# Tuning a minibinder against an OmpA family protein

The target was an OmpA family protein from the PVC group of bacteria, and the sequence used may represent just one of its domains. The binder was a helical minibinder of 80 residues.

Target sequence: MGESLIIEELDGDHALMERFEDGVRVTDVSFDPVGFRYDSYQIDGAEVGKLNRVADYLRGEGGVNLVVEGHCDERGSREYNMSLGEHRALAVRAYLIGLGVDSARIQTRSYGEEKPIDMGHNDAAWTRNRRGEFALYR

Starting binder: MEEEEKRRLLEAFRKRAELYLEFAQQFTSDPEIAKRMLNAAIEEKGEAPPISNEPEMEEELEEFVEEAKKIIEEAERKQQ

Backbone model:
């Protein structure tokens, strides 16, 4: 009886691009970020093993969706790095699709240089910041 | 659909298609990965009914498909 009211209150216009982040974050599994070379969105062969693990997990867990989050180090303009972050996230998404993940289960976000994981101003910090991260939702 | 919105969507399609072709070239050593990626990109571009029904978008999709076929054929040749 009362369950229909909850559904009606939540049943707004469904956008064509529902955000996976509006779901429940999956926190009992995590994956290492994909690293990138300076000013590049090319995925190095050494990083492919990380993508295989993500793809295997997603194929085994049909109810879980992925957001790939692209990041850059601080060098360059904010606008340039927003675009580079998006290209990095798209490259990772494209690879996962190539590994057999349904494209509808993967969204991308770019944070540019706005969310560094290492605040240092040196090569080691910049290497850690150039990454694609994986956020899982159900 | 308004002409300004259609022009903006067409430009976005072109930019995304160029990126997908670039990504596929990165994976030319594995034609199966390239095929899955490019086929999914083709399907994504046609998912929105107003976009997929526009004559200009159909033309752009056909051009993308032809370029994608060339990449896949090259990857298959190199695998031999």
């Amino acid at each position: 009886m009362g369950e229909s009211l909850i559904i009606e209150e939540l049943d707004g216009d469904h956008a064509l691009m529902e955000r996976f982040e509006d779901g429940v974050r999956v926190t009992d599994v995590s994956f290492d970020p994909v690293g990138f070379r300076y000013d590049s969105y090319q995925i190095d062969g050494a990083e492919v093993g990380k993508l295989n693990r993500v793809a295997d997990y997603l194929r085994g867990e049909g109810g879980v969706n992925l957001v790939v989050e692209g990041h850059c180090d601080e060098r360059g303009s904010r606008e340039y790095n927003m675009s580079l972050g998006e290209h990095r996230a798209l490259a990772v998404r494209a690879y996962l699709i190539g590994l057999g993940v349904d494209s509808a289960r993967i969204q991308t976000r770019s944070y540019g240089e706005e969310k560094p994981i290492d605040m240092g101003h040196n090569d080691a910090a910049w290497t850690r910041n150039r990454r694609g991260e994986f956020a899982l939702y159900r | 659909m308004e002409e300004e919105e259609k022009r903006r969507l067409l430009e976005a399609f072109r930019k995304r298609a160029e990126l997908y072709l670039e990504f596929a070239q990165q994976f030319t050593s594995d034609p199966e990965i390239a095929k899955r990626m490019l086929n999914a990109a083709i399907e994504e571009k046609g998912e929105a009914p107003p976009i997929s029904n526009e004559p200009e978008m159909e033309e752009e999709l056909e051009e993308f498909v032809e370029e994608a076929k060339k990449i896949i054929e090259e990857a298959e040749r190199k695998q031999q």

The site centred on a target helix carrying His87, Leu90, Ala91, Arg93, Ala94, Tyr95, Ile97, Gly98 and Leu99. Beside it lay a loop with Tyr41, Gln42 and Ile43, and a short helix near the N terminus contributed Ile6, Glu9 and Leu10. Much of this surface was nonpolar, with Arg93 adding a positive charge.

All structures and binding outcomes described here were computed, not measured. A script chose the substitutions, and each candidate was built on and compared with the reference, meaning the best design up to that point. The starting binder was the first reference.

## L19A

The L19A candidate was predicted to perform worse against the target than the reference. Leu19, in the binder's first helix, had rested against target His87. Alanine hardly reached that ring, and the binder shifted. Shortening the side chain probably removed useful packing, and leucine was kept.

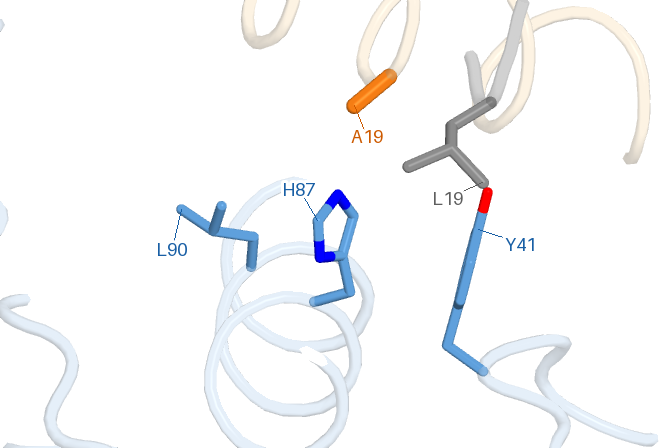
L19A near target Tyr41, His87 and Leu90, with the old side chain in gray, the new one in orange and target residues in blue. Throughout, dashed lines are the polar contacts of just the one model drawn; a bond that most other predictions lack is treated as absent in the text.

## A40F

As a result of A40F, predicted affinity was lost. Ala40, in the binder's second helix, had only grazed target Ile97 and Ser103. Phenylalanine made fuller contact with both, but the binder moved and its Glu44 lost a salt bridge to target Arg93. The ring may have needed more room than the original arrangement allowed, so alanine stayed.

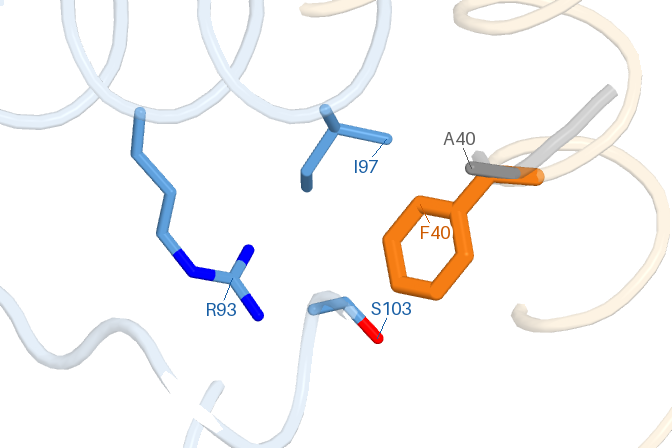
A40F with target Arg93, Ile97 and Ser103.

## L19S, E22Y and E44D

What L19S, E22Y and E44D did to predicted binding was weaken it greatly. In the reference, binder Leu19 met target His87, Glu22 hydrogen-bonded to target Tyr41, and Glu44 paired with target Arg93. The candidate could not be placed reliably, leaving its contacts unknown. Losing a nonpolar side chain, replacing one acid and shortening another could each have contributed. None was kept.

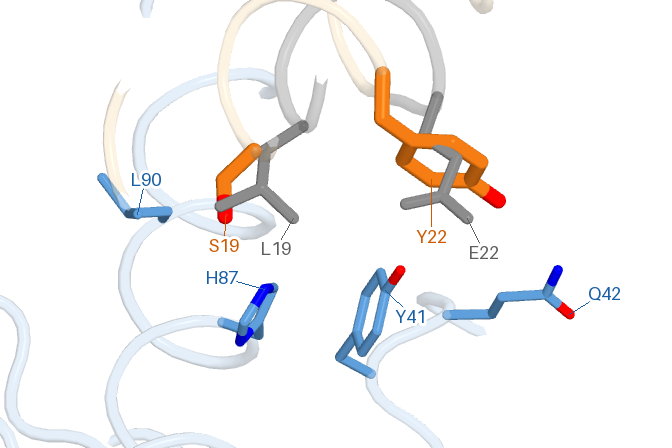
L19S and E22Y with target Tyr41, Gln42, His87 and Leu90.

## I33M

On this prediction, I33M made binding stronger. Ile33, in the binder's second helix, had lain against target Tyr95 and Gly98. Methionine preserved those contacts and also reached Leu99. Its longer, unbranched side chain plausibly followed this nonpolar surface more closely than isoleucine could. This candidate became the reference.

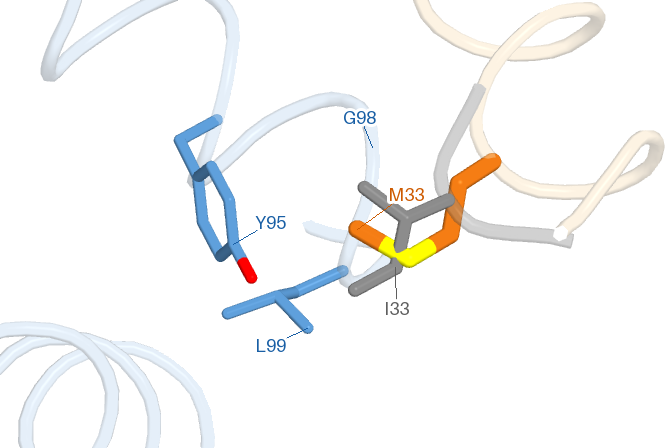
I33M with target Tyr95, Gly98 and Leu99.

## Q79N

Introduced into this binder, Q79N was a neutral change for predicted binding. Position 79 sat at the end of the binder's third helix, where neither amide made lasting contact with the target. The binder's placement moved somewhat, but the reference stood.

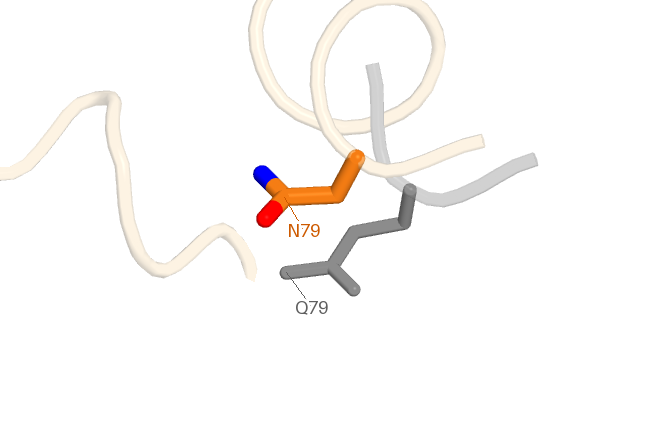
Q79N, with no target residue near enough to be drawn.

## F23W, M33L and A48I

The candidate with F23W, M33L and A48I was predicted to perform far worse than the reference. Phe23, in the binder's first helix, had nestled among target Tyr41, Leu90, Ala91 and Ala94. Binder Met33 had reached target Leu99, and Ala48, in a binder loop, had brushed target Leu10.

No dependable arrangement emerged for the new complex. Tryptophan may have been too large for the space around Phe23, though the other substitutions could also have been responsible. All were dropped.

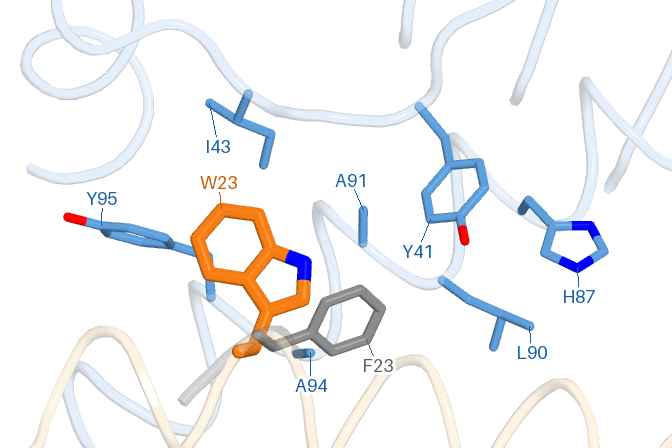
F23W with target Tyr41, Ile43, His87, Leu90, Ala91, Ala94 and Tyr95.

## L19I and F23W

With L19I and F23W, a great deal of predicted affinity was lost. Binder Leu19 had contacted target Tyr41 and His87, one helical turn from Phe23, and again the model could not settle on a placement. Tryptophan at 23 was common to this candidate and the last, strengthening the suspicion of crowding. However, isoleucine branches close to the backbone and may have fitted poorly too. The reference was unchanged.

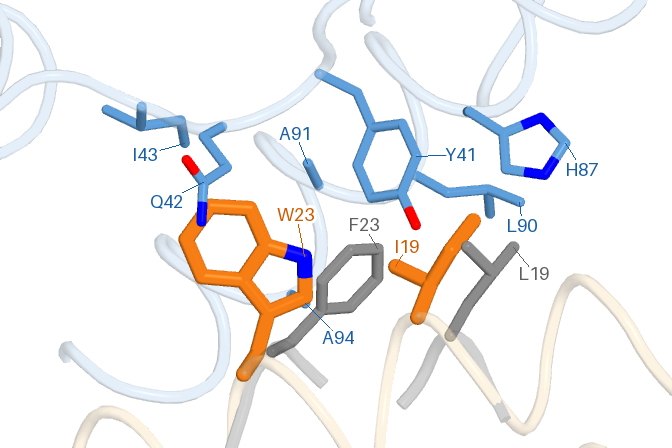
F23W and L19I with target Tyr41, Gln42, Ile43, His87, Leu90, Ala91 and Ala94.

## K15E, N39S and K45L

What K15E, N39S and K45L did to modelled binding was strengthen it greatly. Position 15 was in the binder's first helix and the others in its second, and none touched the target consistently before or after.

Elsewhere, binder Gln26 gained contact with target Tyr95, and binder Arg16 no longer sat close to the like-charged target Arg93. Relief of that repulsion may have helped, but the contacts did not really explain so large a gain, and no single substitution could be credited. All three went into the new reference.

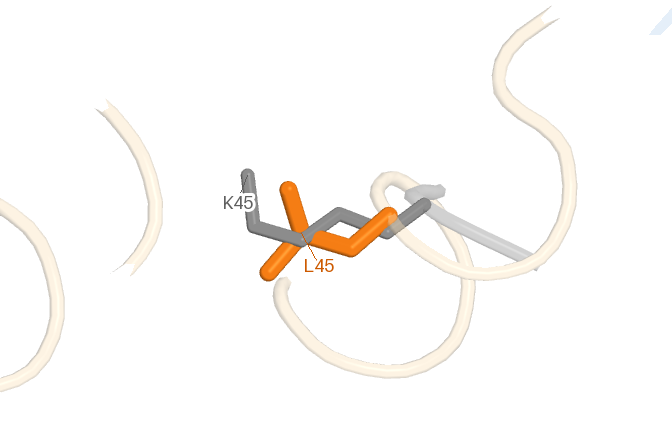
K45L, with no target residue within drawing range.

## P50E

On this prediction, P50E left binding about the same. Pro50, in a binder loop, had no persistent target contact, and glutamate put a negative charge near target Glu9. As the binder shifted, its Leu45 met target Leu10, while its Pro49 left Leu10 and its Gln26 left target Tyr95. These changes may have roughly cancelled, and proline was retained.

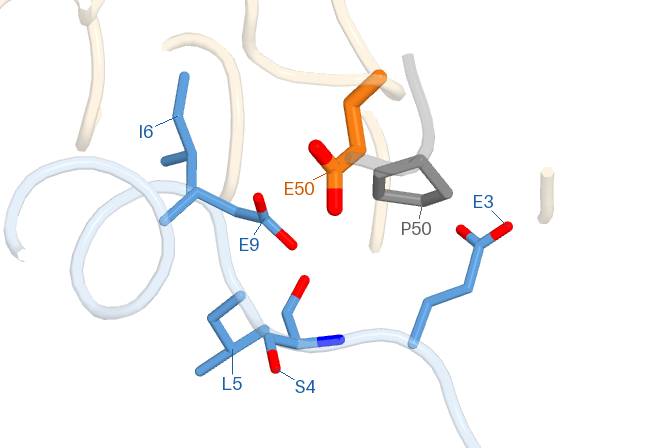
P50E with target Glu3, Ser4, Leu5, Ile6 and Glu9.

## E22M and A40I

Introduced together, E22M and A40I were a setback for predicted binding. Methionine at binder position 22 lay against target Tyr41 but could not replace the glutamate's hydrogen bond. Isoleucine at 40 touched target Ile97, as alanine already did in this reference. Binder Met37 also reached Ile97, while the Gln26 and Pro49 contacts disappeared.

The missing hydrogen bond was one plausible cause. Extra bulk at 40, consistent with A40F, was another. Neither substitution was kept.

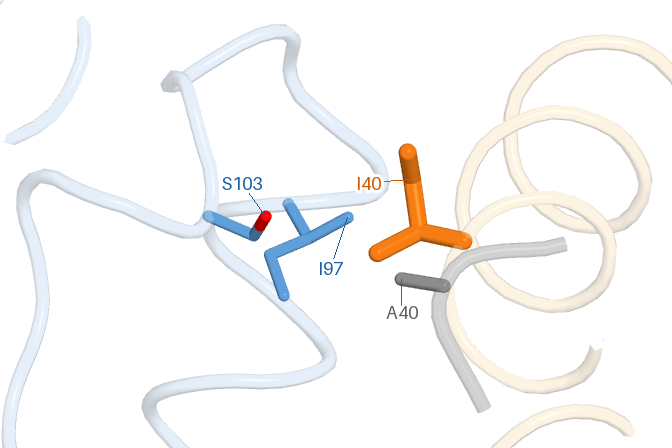
A40I with target Ile97 and Ser103.

## A12K and E47R

The A12K and E47R candidate was predicted to perform on par with the reference. Neither residue at binder position 12 held a target contact, and Arg47 lost the marginal touch that Glu47 had made with target Gly12. The binder shifted, its Arg16 gaining a hydrogen bond to the backbone of target Leu10 as its Pro49 lost contact there. These peripheral positions seemed tolerant of positive charge, but the reference stayed.

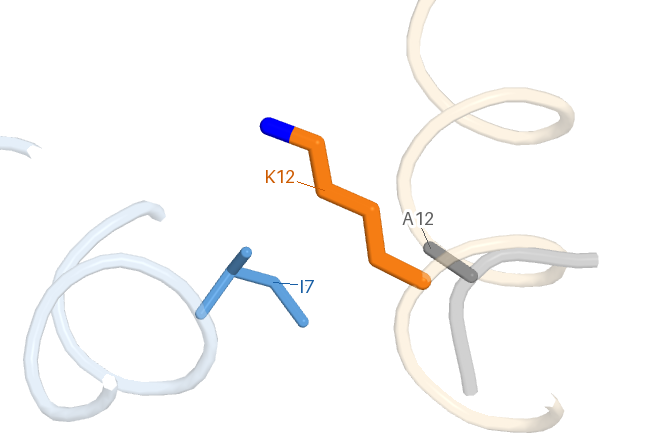
A12K with target Ile7.

## E22Q, F23Y and F27H

As a result of E22Q, F23Y and F27H, predicted affinity fell sharply. In the binder's first helix, Gln22 only skimmed target Tyr41 and Gln42, without the former hydrogen bond. Tyr23 left the phenylalanine's seat and lay against target Ile43 and Tyr95, while His27 kept the contact with Tyr95.

The shifted binder's Tyr20 gained contacts with target Arg93 and Ala94, apparently too little to compensate. A hydroxyl at 23 may have suited the nonpolar hollow poorly, although its effect was not isolated. The candidate was set aside.

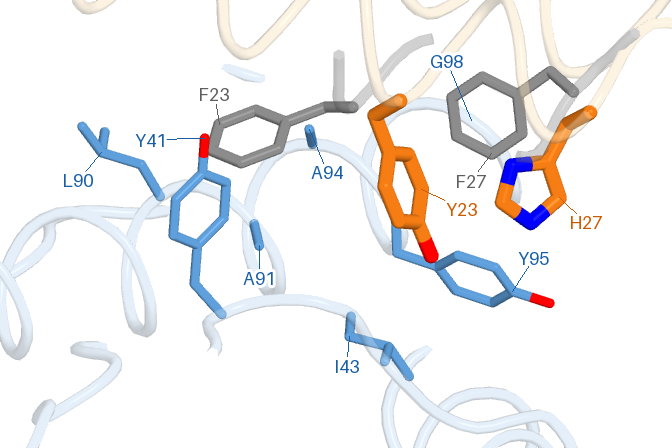
F23Y and F27H with target Tyr41, Ile43, Leu90, Ala91, Ala94, Tyr95 and Gly98.

## F23G and F27L

What F23G and F27L did to computed binding was weaken it severely. Glycine at binder position 23 gave up all of the ring's contacts, whereas Leu27 still met target Tyr95. Binder Leu19 reached target Leu90 and binder Tyr20 hydrogen-bonded to target Arg93, but binder Arg16 again approached that positive charge. The vacated hollow was the likeliest cause, perhaps compounded by glycine's tendency to destabilize helices. Neither substitution was carried forward.

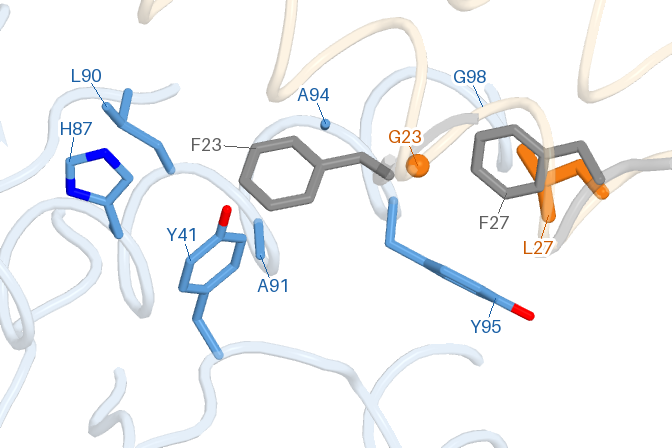
F23G and F27L with target Tyr41, His87, Leu90, Ala91, Ala94, Tyr95 and Gly98.

## R36M

On this prediction, R36M made binding much weaker. Arg36, in the binder's second helix, had lain over target Gly98 and Gly100 and hydrogen-bonded to the backbone of Gly98. Methionine kept only the packing against Gly98. The binder shifted, bringing its Arg16 near target Arg93.

Backbone carbonyls at the end of a helix are often free to accept hydrogen bonds, which arginine can donate and methionine cannot. That probably explained much of the loss, and arginine stayed.

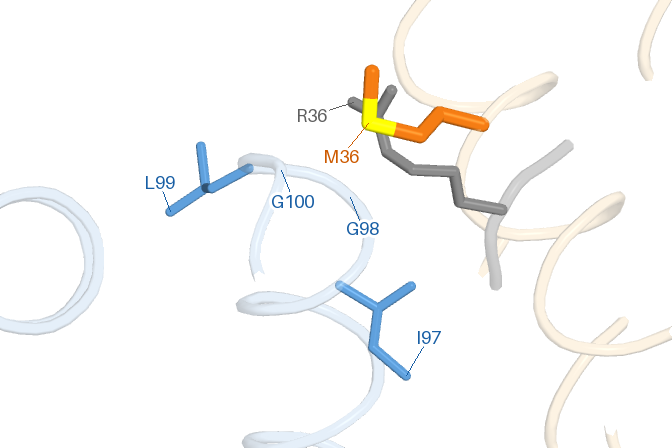
R36M with target Ile97, Gly98, Leu99 and Gly100.

## A12K

Introduced alone, A12K was neutral for predicted binding. This time the lysine, in the binder's first helix, reached target Leu10 and Asp11, which alanine had not. The contacts of binder Gln26 with target Tyr95 and of binder Pro49 with target Leu10 were lost. Touching this edge of the site brought no evident net benefit, so the reference stood.

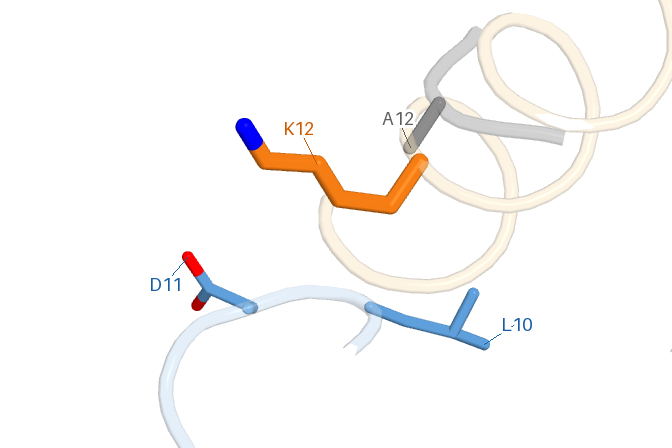
A12K with target Leu10 and Asp11.

## M33F, E44K and E47D

The candidate carrying M33F, E44K and E47D was predicted to perform far worse than the reference. All three lay in the binder's second helix. Phe33 touched the same target residues as methionine, and Asp47 lost only a faint contact with target Gly12. Lys44, however, gave up the salt bridge to target Arg93 and lay against target Glu9 as the binder moved. Charge reversal was the most plausible cause, though a rigid ring at 33 may have contributed. None was retained.

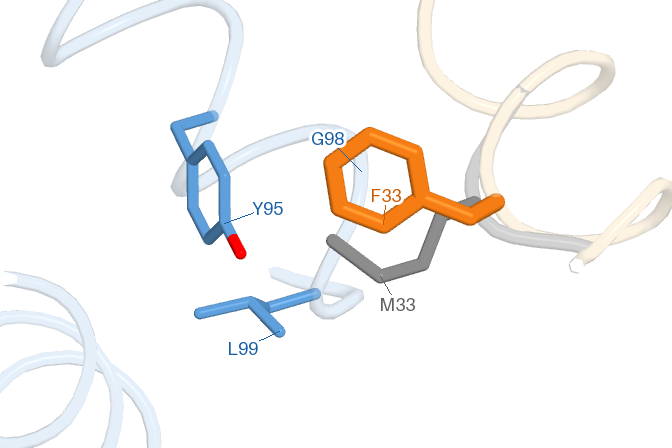
M33F with target Tyr95, Gly98 and Leu99.

## E2S and F27V

As a result of E2S and F27V, predicted affinity was gained. Position 2, at the binder's N terminus, stayed clear of the target. Valine at 27 contacted target Tyr95 just as phenylalanine had, showing that this contact did not require a ring. The Gln26 and Pro49 contacts vanished, suggesting that they were dispensable.

A compact side chain may have fitted Tyr95 more comfortably, but the contacts did not account for the gain, and neither substitution was tested alone. Both entered the new reference.

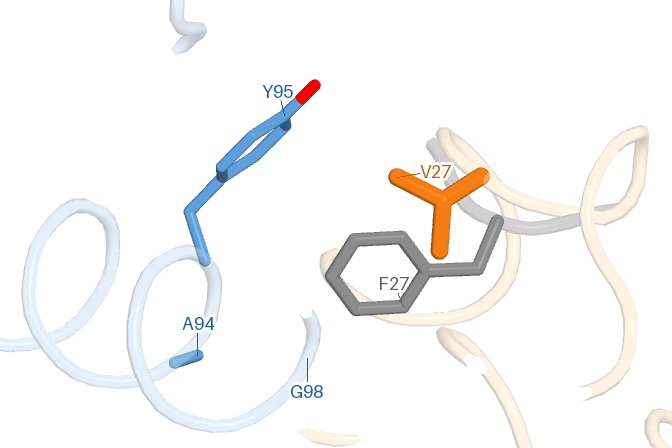
F27V with target Ala94, Tyr95 and Gly98.

## R16L, L19F and E44Q

What R16L, L19F and E44Q did to predicted binding was weaken it greatly. The binder adopted a different orientation. Its position 16 moved from target Leu10 and Leu90 to Tyr41 and Ala91, and position 19 from target Tyr41 and His87 to Gln42, Ile43 and Tyr95. Binder Gln44 hydrogen-bonded to target Arg93 and the backbone of Leu90, but a neutral amide could not form the salt bridge. With so much rearranged, the cause could not be assigned, and the reference was kept.

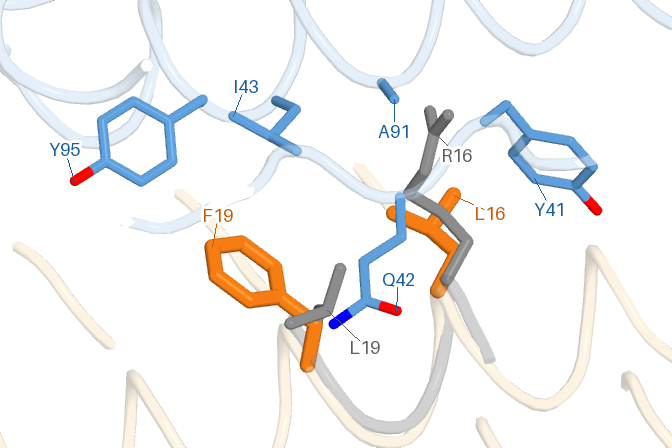
R16L and L19F with target Tyr41, Gln42, Ile43, Ala91 and Tyr95, with the old binder overlaid on the new pose.

## I51K

On this prediction, I51K made binding no different. Ile51, in a binder loop, had rested on target Leu10, whereas lysine just brushed target Asp13. Binder Glu15 gained a hydrogen bond to target His87, which may have offset the lost packing. Isoleucine was retained.

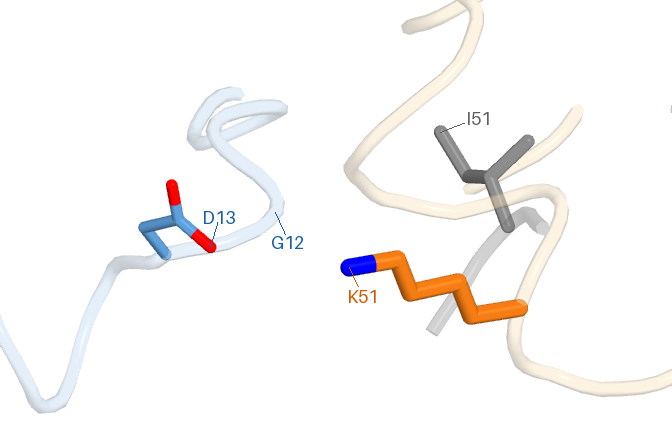
I51K with target Gly12 and Asp13, with the old binder overlaid on the new pose.

## The final design

The best design was the candidate that added E2S and F27V to the earlier I33M, K15E, N39S and K45L. It was predicted to bind far better than the starting binder, with a well-defined modelled interface.

Final binder: MSEEEKRRLLEAFRERAELYLEFAQQVTSDPEMAKRMLSAAIEELGEAPPISNEPEMEEELEEFVEEAKKIIEEAERKQQ

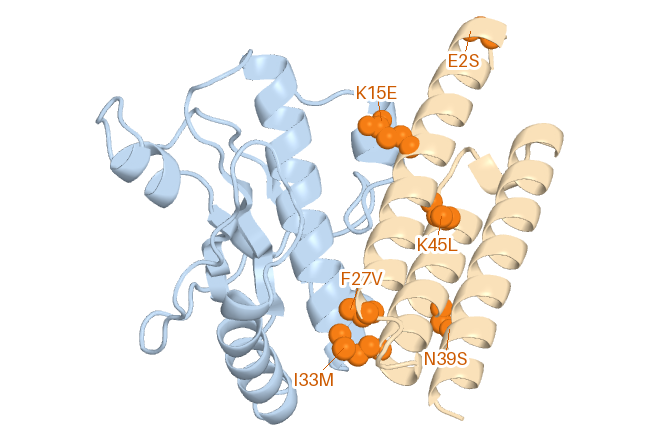
The final complex, with the target in pale blue, the binder in pale orange and side chains that differ from the start as orange spheres.

## What this target wanted from a binder

The predictions favored a nonpolar centre built around binder Phe23, seated among target Tyr41, Leu90, Ala91 and Ala94. Every candidate that replaced it fared far worse, though each carried other substitutions too. Around it, they favored leucine at 19 against target Tyr41 and His87, flexible methionine at 33 reaching target Leu99, and small alanine at 40 beside target Ile97. Valine sufficed at 27 against target Tyr95, and binder Met37 covered target Ala94.

They also favored particular polar partners: arginine at binder position 36 for the backbone of target Gly98, glutamate at 44 for target Arg93, and glutamate at 22 for target Tyr41. The evidence was clearest for Arg36, which was tested alone. At the edge, binder Ala12, Phe13, Arg16 and Ile51 surrounded target Leu10, and positions 12 and 51 each tolerated lysine.

The predictions argued against trimming Leu19, enlarging Ala40, resizing Phe23 or trading away those polar partners, and possibly against positive charge near target Arg93. Extra contact alone did not reliably improve predicted binding, and the largest computed gain came from substitutions that made no lasting contact with the target.